Single substitutions in a minibinder modelled against epoxyqueuosine reductase QueH

The starting design was a helical minibinder of 70 residues, which lay with its first two helices against epoxyqueuosine reductase QueH from the Patescibacteria group. All structures and outcomes described here were predicted by computation, and none was measured.

Target sequence, possibly one domain of the protein: MTKPKMLLHVCCGVCSAYVPEKLLPDYEVTVYFENSNLYPKNEFFKRLEAARVMAEKFNLPFITADYEPAKWYAEVRGLSHEPERGVRCVKCIAHRLDKTMSFAQNNDFSWTATTLSVSRRKNADQINALGFELAQKYKINFLGKDWKKENGEKISQNRAREAGIYRQNYCGCVYSLNTEKTTR

Starting binder sequence: NNDKYFSPKAIAESLQEFFEEGDEEAEDFTKDVLKVLGKKRSEEILKAAKKYPKQQKKLKKLQDEYFKNQ

This is the structural model for those sequences.
Amino acid sequence: MTKPKMLLHVCCGVCSAYVPEKLLPDYEVTVYFENSNLYPKNEFFKRLEAARVMAEKFNLPFITADYEPAKWYAEVRGLSHEPERGVRCVKCIAHRLDKTMSFAQNNDFSWTATTLSVSRRKNADQINALGFELAQKYKINFLGKDWKKENGEKISQNRAREAGIYRQNYCGCVYSLNTEKTTR
Amino acid sequence: NNDKYFSPKAIAESLQEFFEEGDEEAEDFTKDVLKVLGKKRSEEILKAAKKYPKQQKKLKKLQDEYFKNQ
Repeated sequence: MTKPKMLLHVCCGVCSAYVPEKLLPDYEVTVYFENSNLYPKNEFFKRLEAARVMAEKFNLPFITADYEPAKWYAEVRGLSHEPERGVRCVKCIAHRLDKTMSFAQNNDFSWTATTLSVSRRKNADQINALGFELAQKYKINFLGKDWKKENGEKISQNRAREAGIYRQNYCGCVYSLNTEKTTR
Repeated sequence: NNDKYFSPKAIAESLQEFFEEGDEEAEDFTKDVLKVLGKKRSEEILKAAKKYPKQQKKLKKLQDEYFKNQ
């Protein structure tokens, strides 16, 4: 029996540390790193490398999308004043899921999912609504999940720490460079 | 936190690559960067852009205009 092929959008190494385990019983998973929102460019590579390490630990194929910040900016231009998880973040997530589903459609993936909802900073209902809408556009399947359930965020953080990978402390876009203060 | 996620050199390099693509959106993006970081950090980025003199001049102009009008 052949498991359906899933393209799993991953946003970072931390979010990659848990979600594949929950998917592997039912899917043939390929990890897809698409995050043109990340700024500056070295942050993109830090998160990319952490995600690659986690994909290797799960023995999964790893694909990197091109880093295209100008195309991302075109979608969010003029929205600098919007609050976190508002319209700007909706467009940011939509851009990344759209590129993921476009790639999936063109490369024989019948399923898609995203790790974005592993974070307490992300609204799973908002993400999944966007995912279902885009899945209709591309005529493919999207698995809508809230990965925070069953302690998913804590497990992800613990595994990332144990693996020694980069753990970010801001959302990743330019507008979040000063909004995430970490007290340590 | 310390400077773990603020690197003026990395930001200057990323901004210069954006400008080198000839994108007319580069000025709007640069203004967004200046707004988010504030005057002091923007000055650190300007200093880090020394190896890109053409772009450093343009960045200086945008910083002067933006913080003058605030």

On the binder's first helix, Ala10, Ile11 and Ser14 covered the target loop bearing Tyr39 and Pro40, Glu17 paired with the target's Lys41, and Phe18 reached the target's Pro69, Ala70 and Tyr73. The following loop and second helix ran past the target's Arg77 and Tyr73 towards its Val174, Tyr175 and Leu177. Each round made one substitution in the template, the best design so far, and was judged against it.

The first round introduced p.Glu25Val, which outperformed the starting design in silico. In the loop between the helices, Glu25 had rested against the target's Tyr73 and Arg77 and formed a salt bridge with the latter. Valine gave up the bridge but stayed on Tyr73, while the binder's Asp28 gained a backbone hydrogen bond to Tyr73 and packing against Arg77. A compact nonpolar group may have suited the aromatic ring better than a carboxylate. This variant became the template.

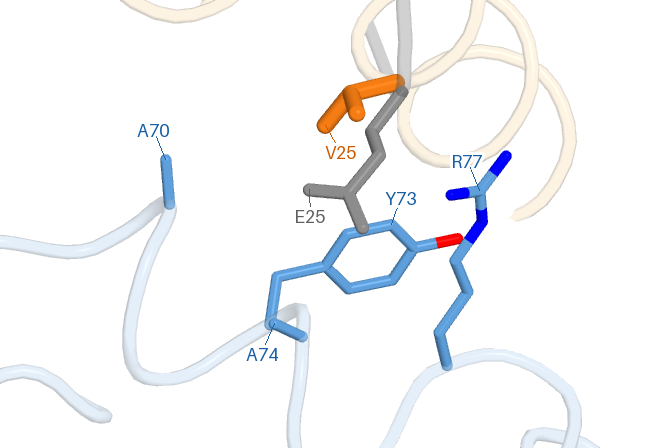
The p.Glu25Val site, with the old side chain in gray, the new one in orange, and the target's Ala70, Tyr73, Ala74 and Arg77 in blue. Only one of the repeated predictions is pictured each time, with dashes for its possible hydrogen bonds; the description keeps to bonds found in a majority of the models.

Next came p.Leu37Asp, a predicted loss. Leu37, on the second helix, had lain against the target's Leu177, whereas aspartate found no lasting partner. The binder shifted, and its Val36 left the target's Tyr175. A short, charged side chain was probably a poor match for a leucine surface.

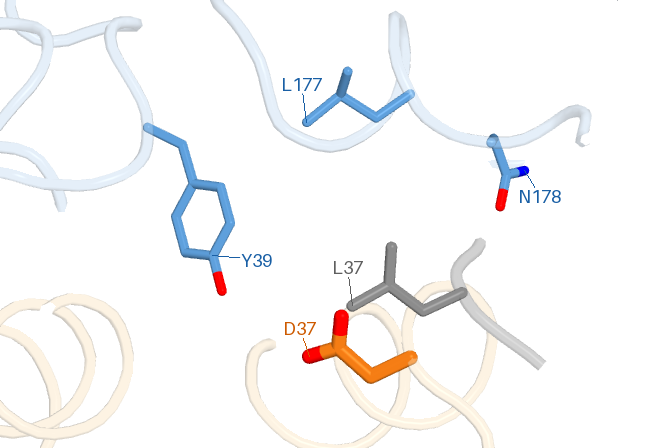
The p.Leu37Asp site beside the target's Tyr39, Leu177 and Asn178.

At the same position, p.Leu37Arg also underperformed. Arginine did reach the target's Leu177, touching it and hydrogen bonding to its backbone, but the binder's Tyr5 came away from the target's Asn169. Since neither charge matched leucine, the position appeared to prefer a nonpolar residue.

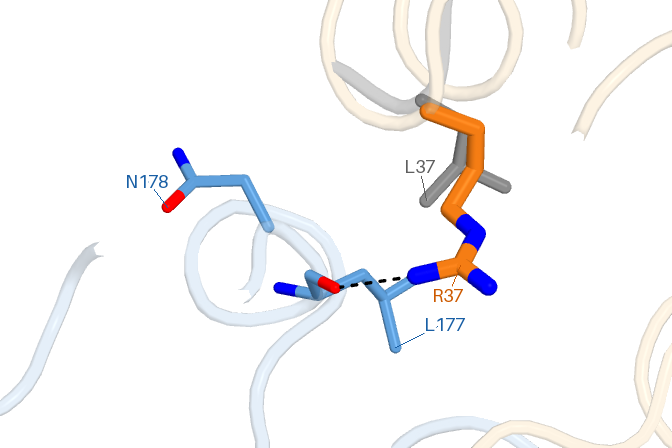
The p.Leu37Arg site beside the target's Leu177 and Asn178.

On the first helix, p.Phe18His gave a poorer predicted binder. Phenylalanine had spanned the target's Pro69, Ala70 and Tyr73, but histidine only grazed Pro69, and the binder's Glu21 lost its contact with Ala70. The smaller, more polar ring presumably covered this hydrophobic patch less well.

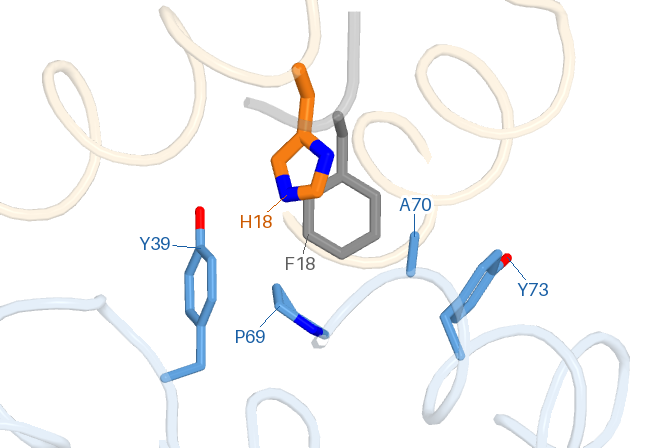
The p.Phe18His site with the target's Tyr39, Pro69, Ala70 and Tyr73.

A predicted loss followed from p.Asp32Gln. From the second helix, Asp32 had hydrogen bonded to the target's Tyr73 and Tyr175. Glutamine lay against the target's Val174 and Tyr175 without either bond, and new hydrogen bonds from the binder's Asp28 and Lys35 did not compensate. The short carboxylate seemed better placed to accept bonds from the tyrosine hydroxyls.

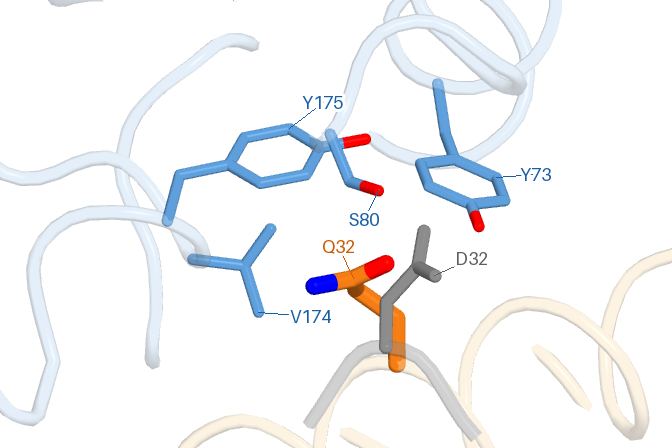
The p.Asp32Gln site among the target's Tyr73, Ser80, Val174 and Tyr175.

The conservative substitution p.Leu15Val underperformed in silico. Both residues, on the first helix, only brushed the target's Tyr39, so local contacts did not explain the result. Farther away, the binder's Tyr5 and Arg41 lost hydrogen bonds to the target's Asn169 and Asn178, respectively. Valine's smaller size and lower helix propensity may have unsettled the binder itself.

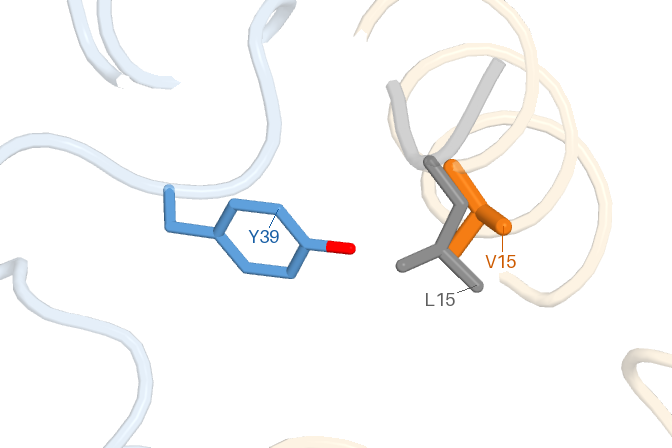
The p.Leu15Val site next to the target's Tyr39.

With p.Phe29Glu, the predicted loss was large. Phe29 had projected from the second helix into a cluster formed by the target's Tyr39, Tyr73 and Val174. With glutamate there, the binder could no longer be placed reliably. The likely cause was the exchange of a central hydrophobic anchor for a charge that would be costly to bury.

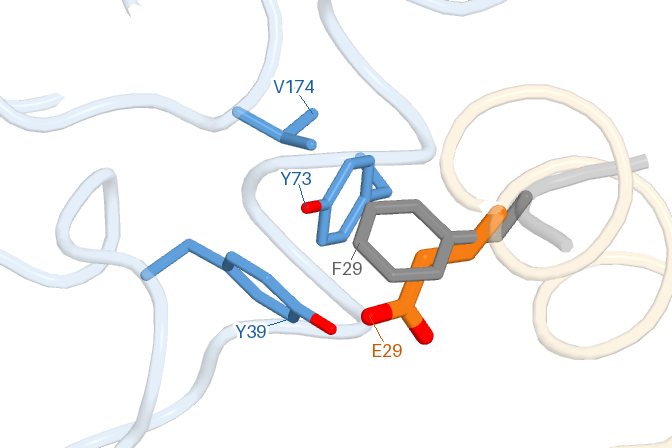
The p.Phe29Glu site with the target's Tyr39, Tyr73 and Val174.

The variant carrying p.Ser14Asp was a poorer predicted binder. Ser14, on the first helix, had sat against the target's Tyr39 and Pro40 and hydrogen bonded to the backbone of its Lys41. Aspartate kept these interactions and added packing on Lys41, but the binder's Ile11 lost its backbone hydrogen bond to Tyr39. The extra bulk or charge may have been awkward so close to the target loop.

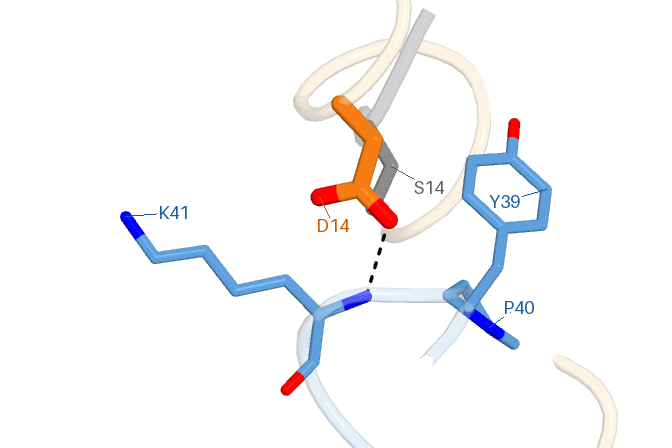
The p.Ser14Asp site against the target's Tyr39, Pro40 and Lys41.

Returning to position 18, p.Phe18Leu left the prediction essentially unchanged, and the template was retained. Leucine held the target's Ala70 but not Pro69 or Tyr73, and the binder's Ile11 and Phe29 lost backbone hydrogen bonds to the target. Set beside histidine, this suggested that nonpolar character mattered more than a ring.

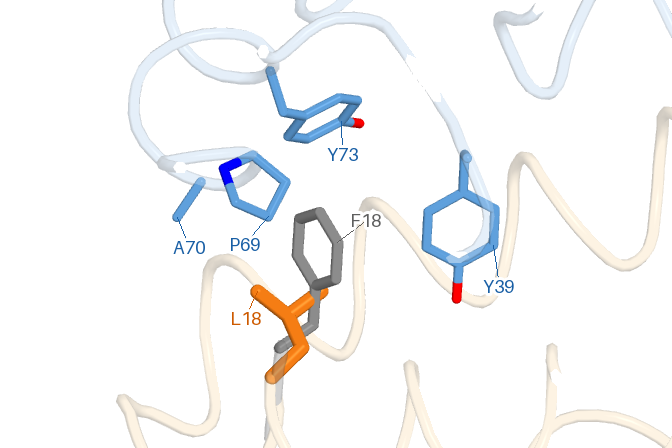
The p.Phe18Leu site with the target's Tyr39, Pro69, Ala70 and Tyr73.

In the loop between the helices, p.Glu24Pro underperformed. Glu24 had formed a salt bridge with the target's Arg77, which proline scarcely reached, and the binder's Asp28 also stopped packing against that arginine. Either the missing charge or the constrained backbone could have been responsible.

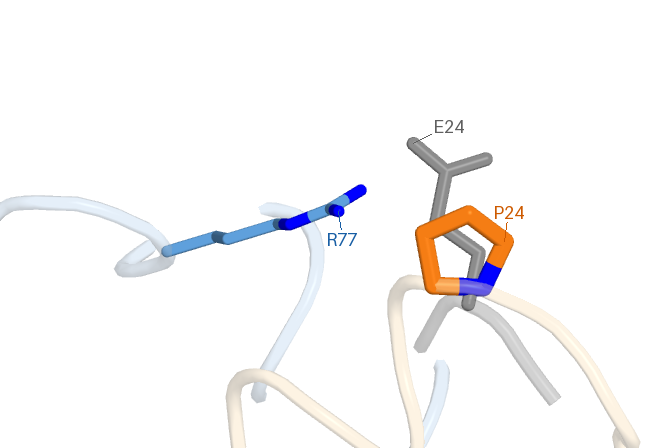
The p.Glu24Pro site near the target's Arg77.

One residue earlier, p.Asp23Pro produced a predicted gain and became the template. Neither aspartate nor proline touched the target consistently. The binder's Glu21, however, now met the target's Glu68 and hydrogen bonded to the backbone of its Ala70 and Lys71, although the binder's Tyr5 and Asp28 gave up some contact. Proline may have acted indirectly, stiffening the loop in a shape that presented Glu21 well.

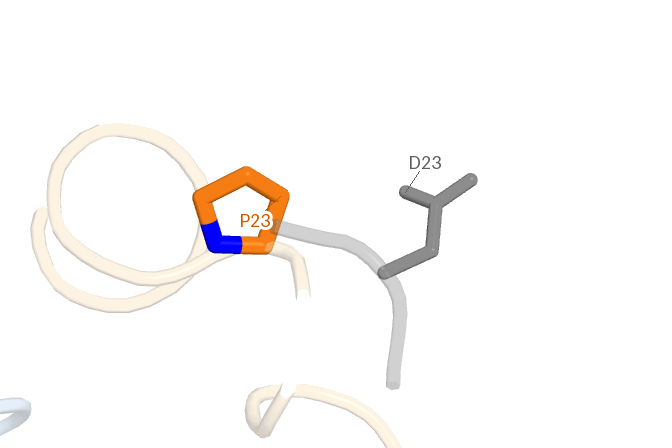
The p.Asp23Pro site, with the old binder laid onto the new pose and no target residue close enough to be drawn.

On this template, p.Phe18Ile was neutral in silico and was not adopted. Isoleucine kept the target's Pro69 and Ala70 but not Tyr73. The binder's Val25 and Asp32 gained packing on Ala70 and Tyr73, respectively, while its Glu21 lost the bond to the target's Lys71. Again, an aliphatic side chain appeared sufficient.

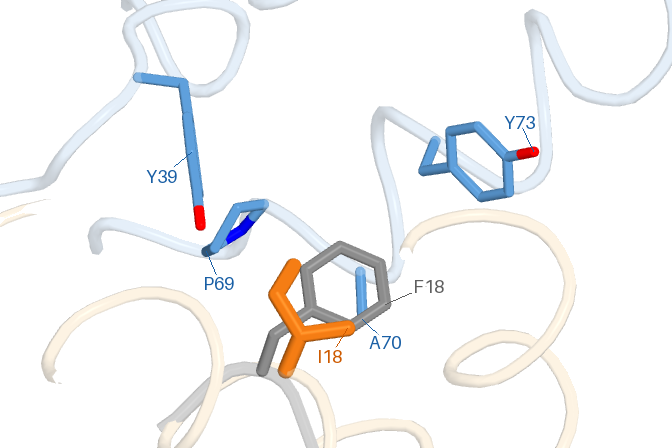
The p.Phe18Ile site with the target's Tyr39, Pro69, Ala70 and Tyr73.

Adding a hydroxyl through p.Phe29Tyr brought a predicted loss. Tyrosine remained against the target's Tyr39 and Tyr73 and made a backbone hydrogen bond to the latter, but no longer touched its Val174. The binder's Ile11 also loosened from the target's Tyr39 and Pro40. Together with the glutamate result, this implied a pocket unwelcoming to polar groups.

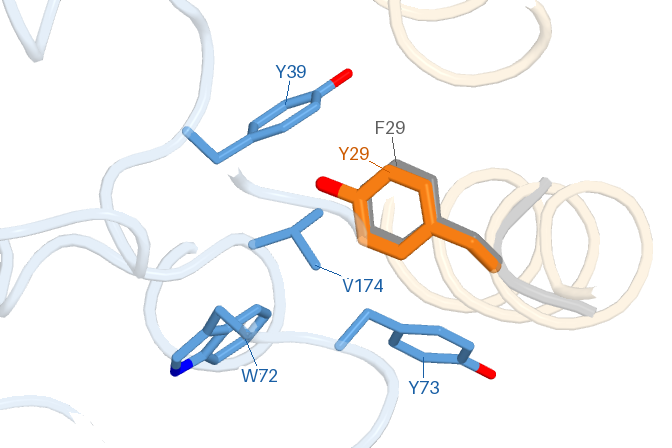
The p.Phe29Tyr site among the target's Tyr39, Trp72, Tyr73 and Val174.

On the second helix, p.Leu34Phe gave a better predicted binder and was carried forward. Neither side chain had a persistent target contact, but the binder's Tyr5 gained a hydrogen bond to the target's Asn169, and its Lys35 gained one to the target's Ser80. The larger residue may have adjusted packing within the binder, although the contacts did not establish a cause.

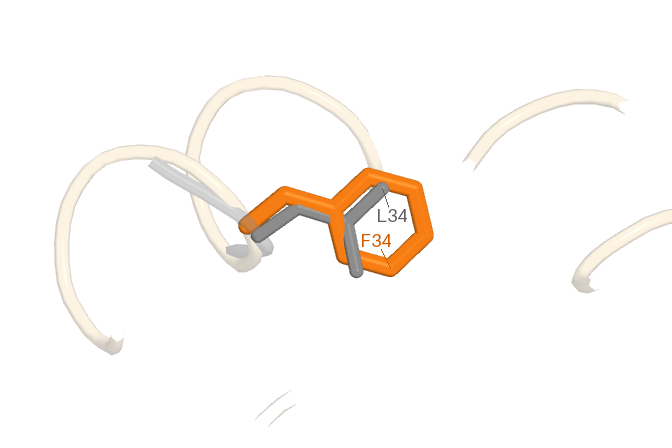
The p.Leu34Phe site, with no target residue close enough to be drawn.

The substitution p.Ser14Met underperformed the new template. Methionine kept the target's Tyr39 and Pro40 and extended to its Leu177, but lacked serine's bond to the backbone of the target's Lys41. The binder's Lys4 found the target's Glu180 and Lys181, while its Tyr5 and Ala10 lost contacts. A long side chain seemed to disturb the seating of this end of the binder.

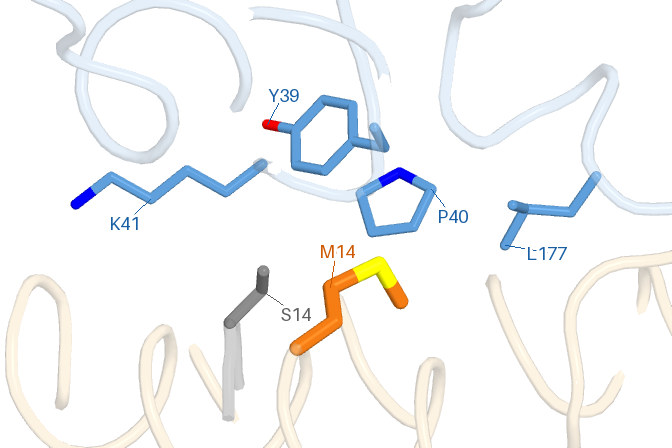
The p.Ser14Met site with the target's Tyr39, Pro40, Lys41 and Leu177.

The smaller p.Ser14Ala was likewise a predicted loss. Alanine still lay on the target's Tyr39 and Pro40 but could not bond to its Lys41 backbone, and the binder's Leu15 lost a backbone hydrogen bond to Tyr39. Taken together, the variants here suggested a need for a side chain at once small, uncharged and able to hydrogen bond.

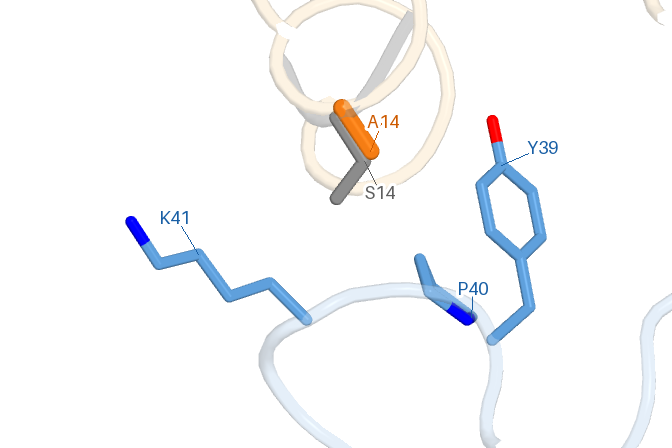
The p.Ser14Ala site against the target's Tyr39, Pro40 and Lys41.

The best design overall combined p.Glu25Val, p.Asp23Pro and p.Leu34Phe. It was a far better predicted binder than the starting design, and its interface was modelled with confidence.

Final binder sequence: NNDKYFSPKAIAESLQEFFEEGPEVAEDFTKDVFKVLGKKRSEEILKAAKKYPKQQKKLKKLQDEYFKNQ

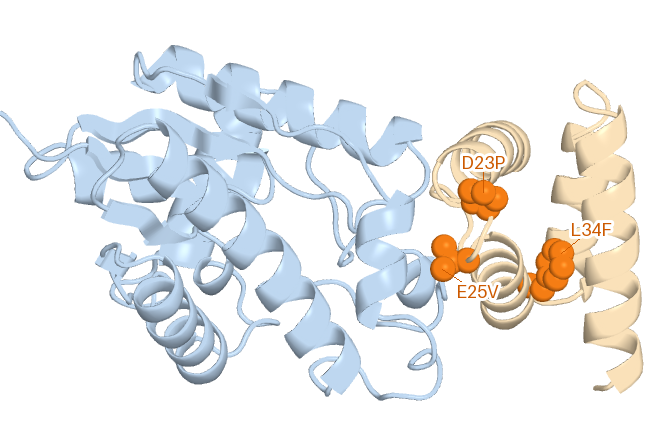
The final complex, with the target in pale blue, the binder in pale orange, and side chains that differ from the start as orange spheres.

The predictions favored a hydrophobic interface held in register by well-placed polar groups. On the binder, they called for phenylalanine at 29 against the target's Tyr39, Tyr73 and Val174; phenylalanine, leucine or isoleucine at 18 over its Ala70; valine at 25 beside its Tyr73; and leucine at 37 on its Leu177. The preferred polar residues were the binder's Ser14 at the target's Lys41 backbone, Asp32 between the target's Tyr73 and Tyr175, and Glu24 near the target's Arg77. With little or no direct contact, the binder's Leu15, Pro23 and Phe34 were also favored, perhaps for shaping its fold. The changes to avoid were polar groups at 18, 29 or 37, above all a negative charge at 29, along with aspartate, methionine or alanine at 14, valine at 15, proline at 24 and glutamine at 32.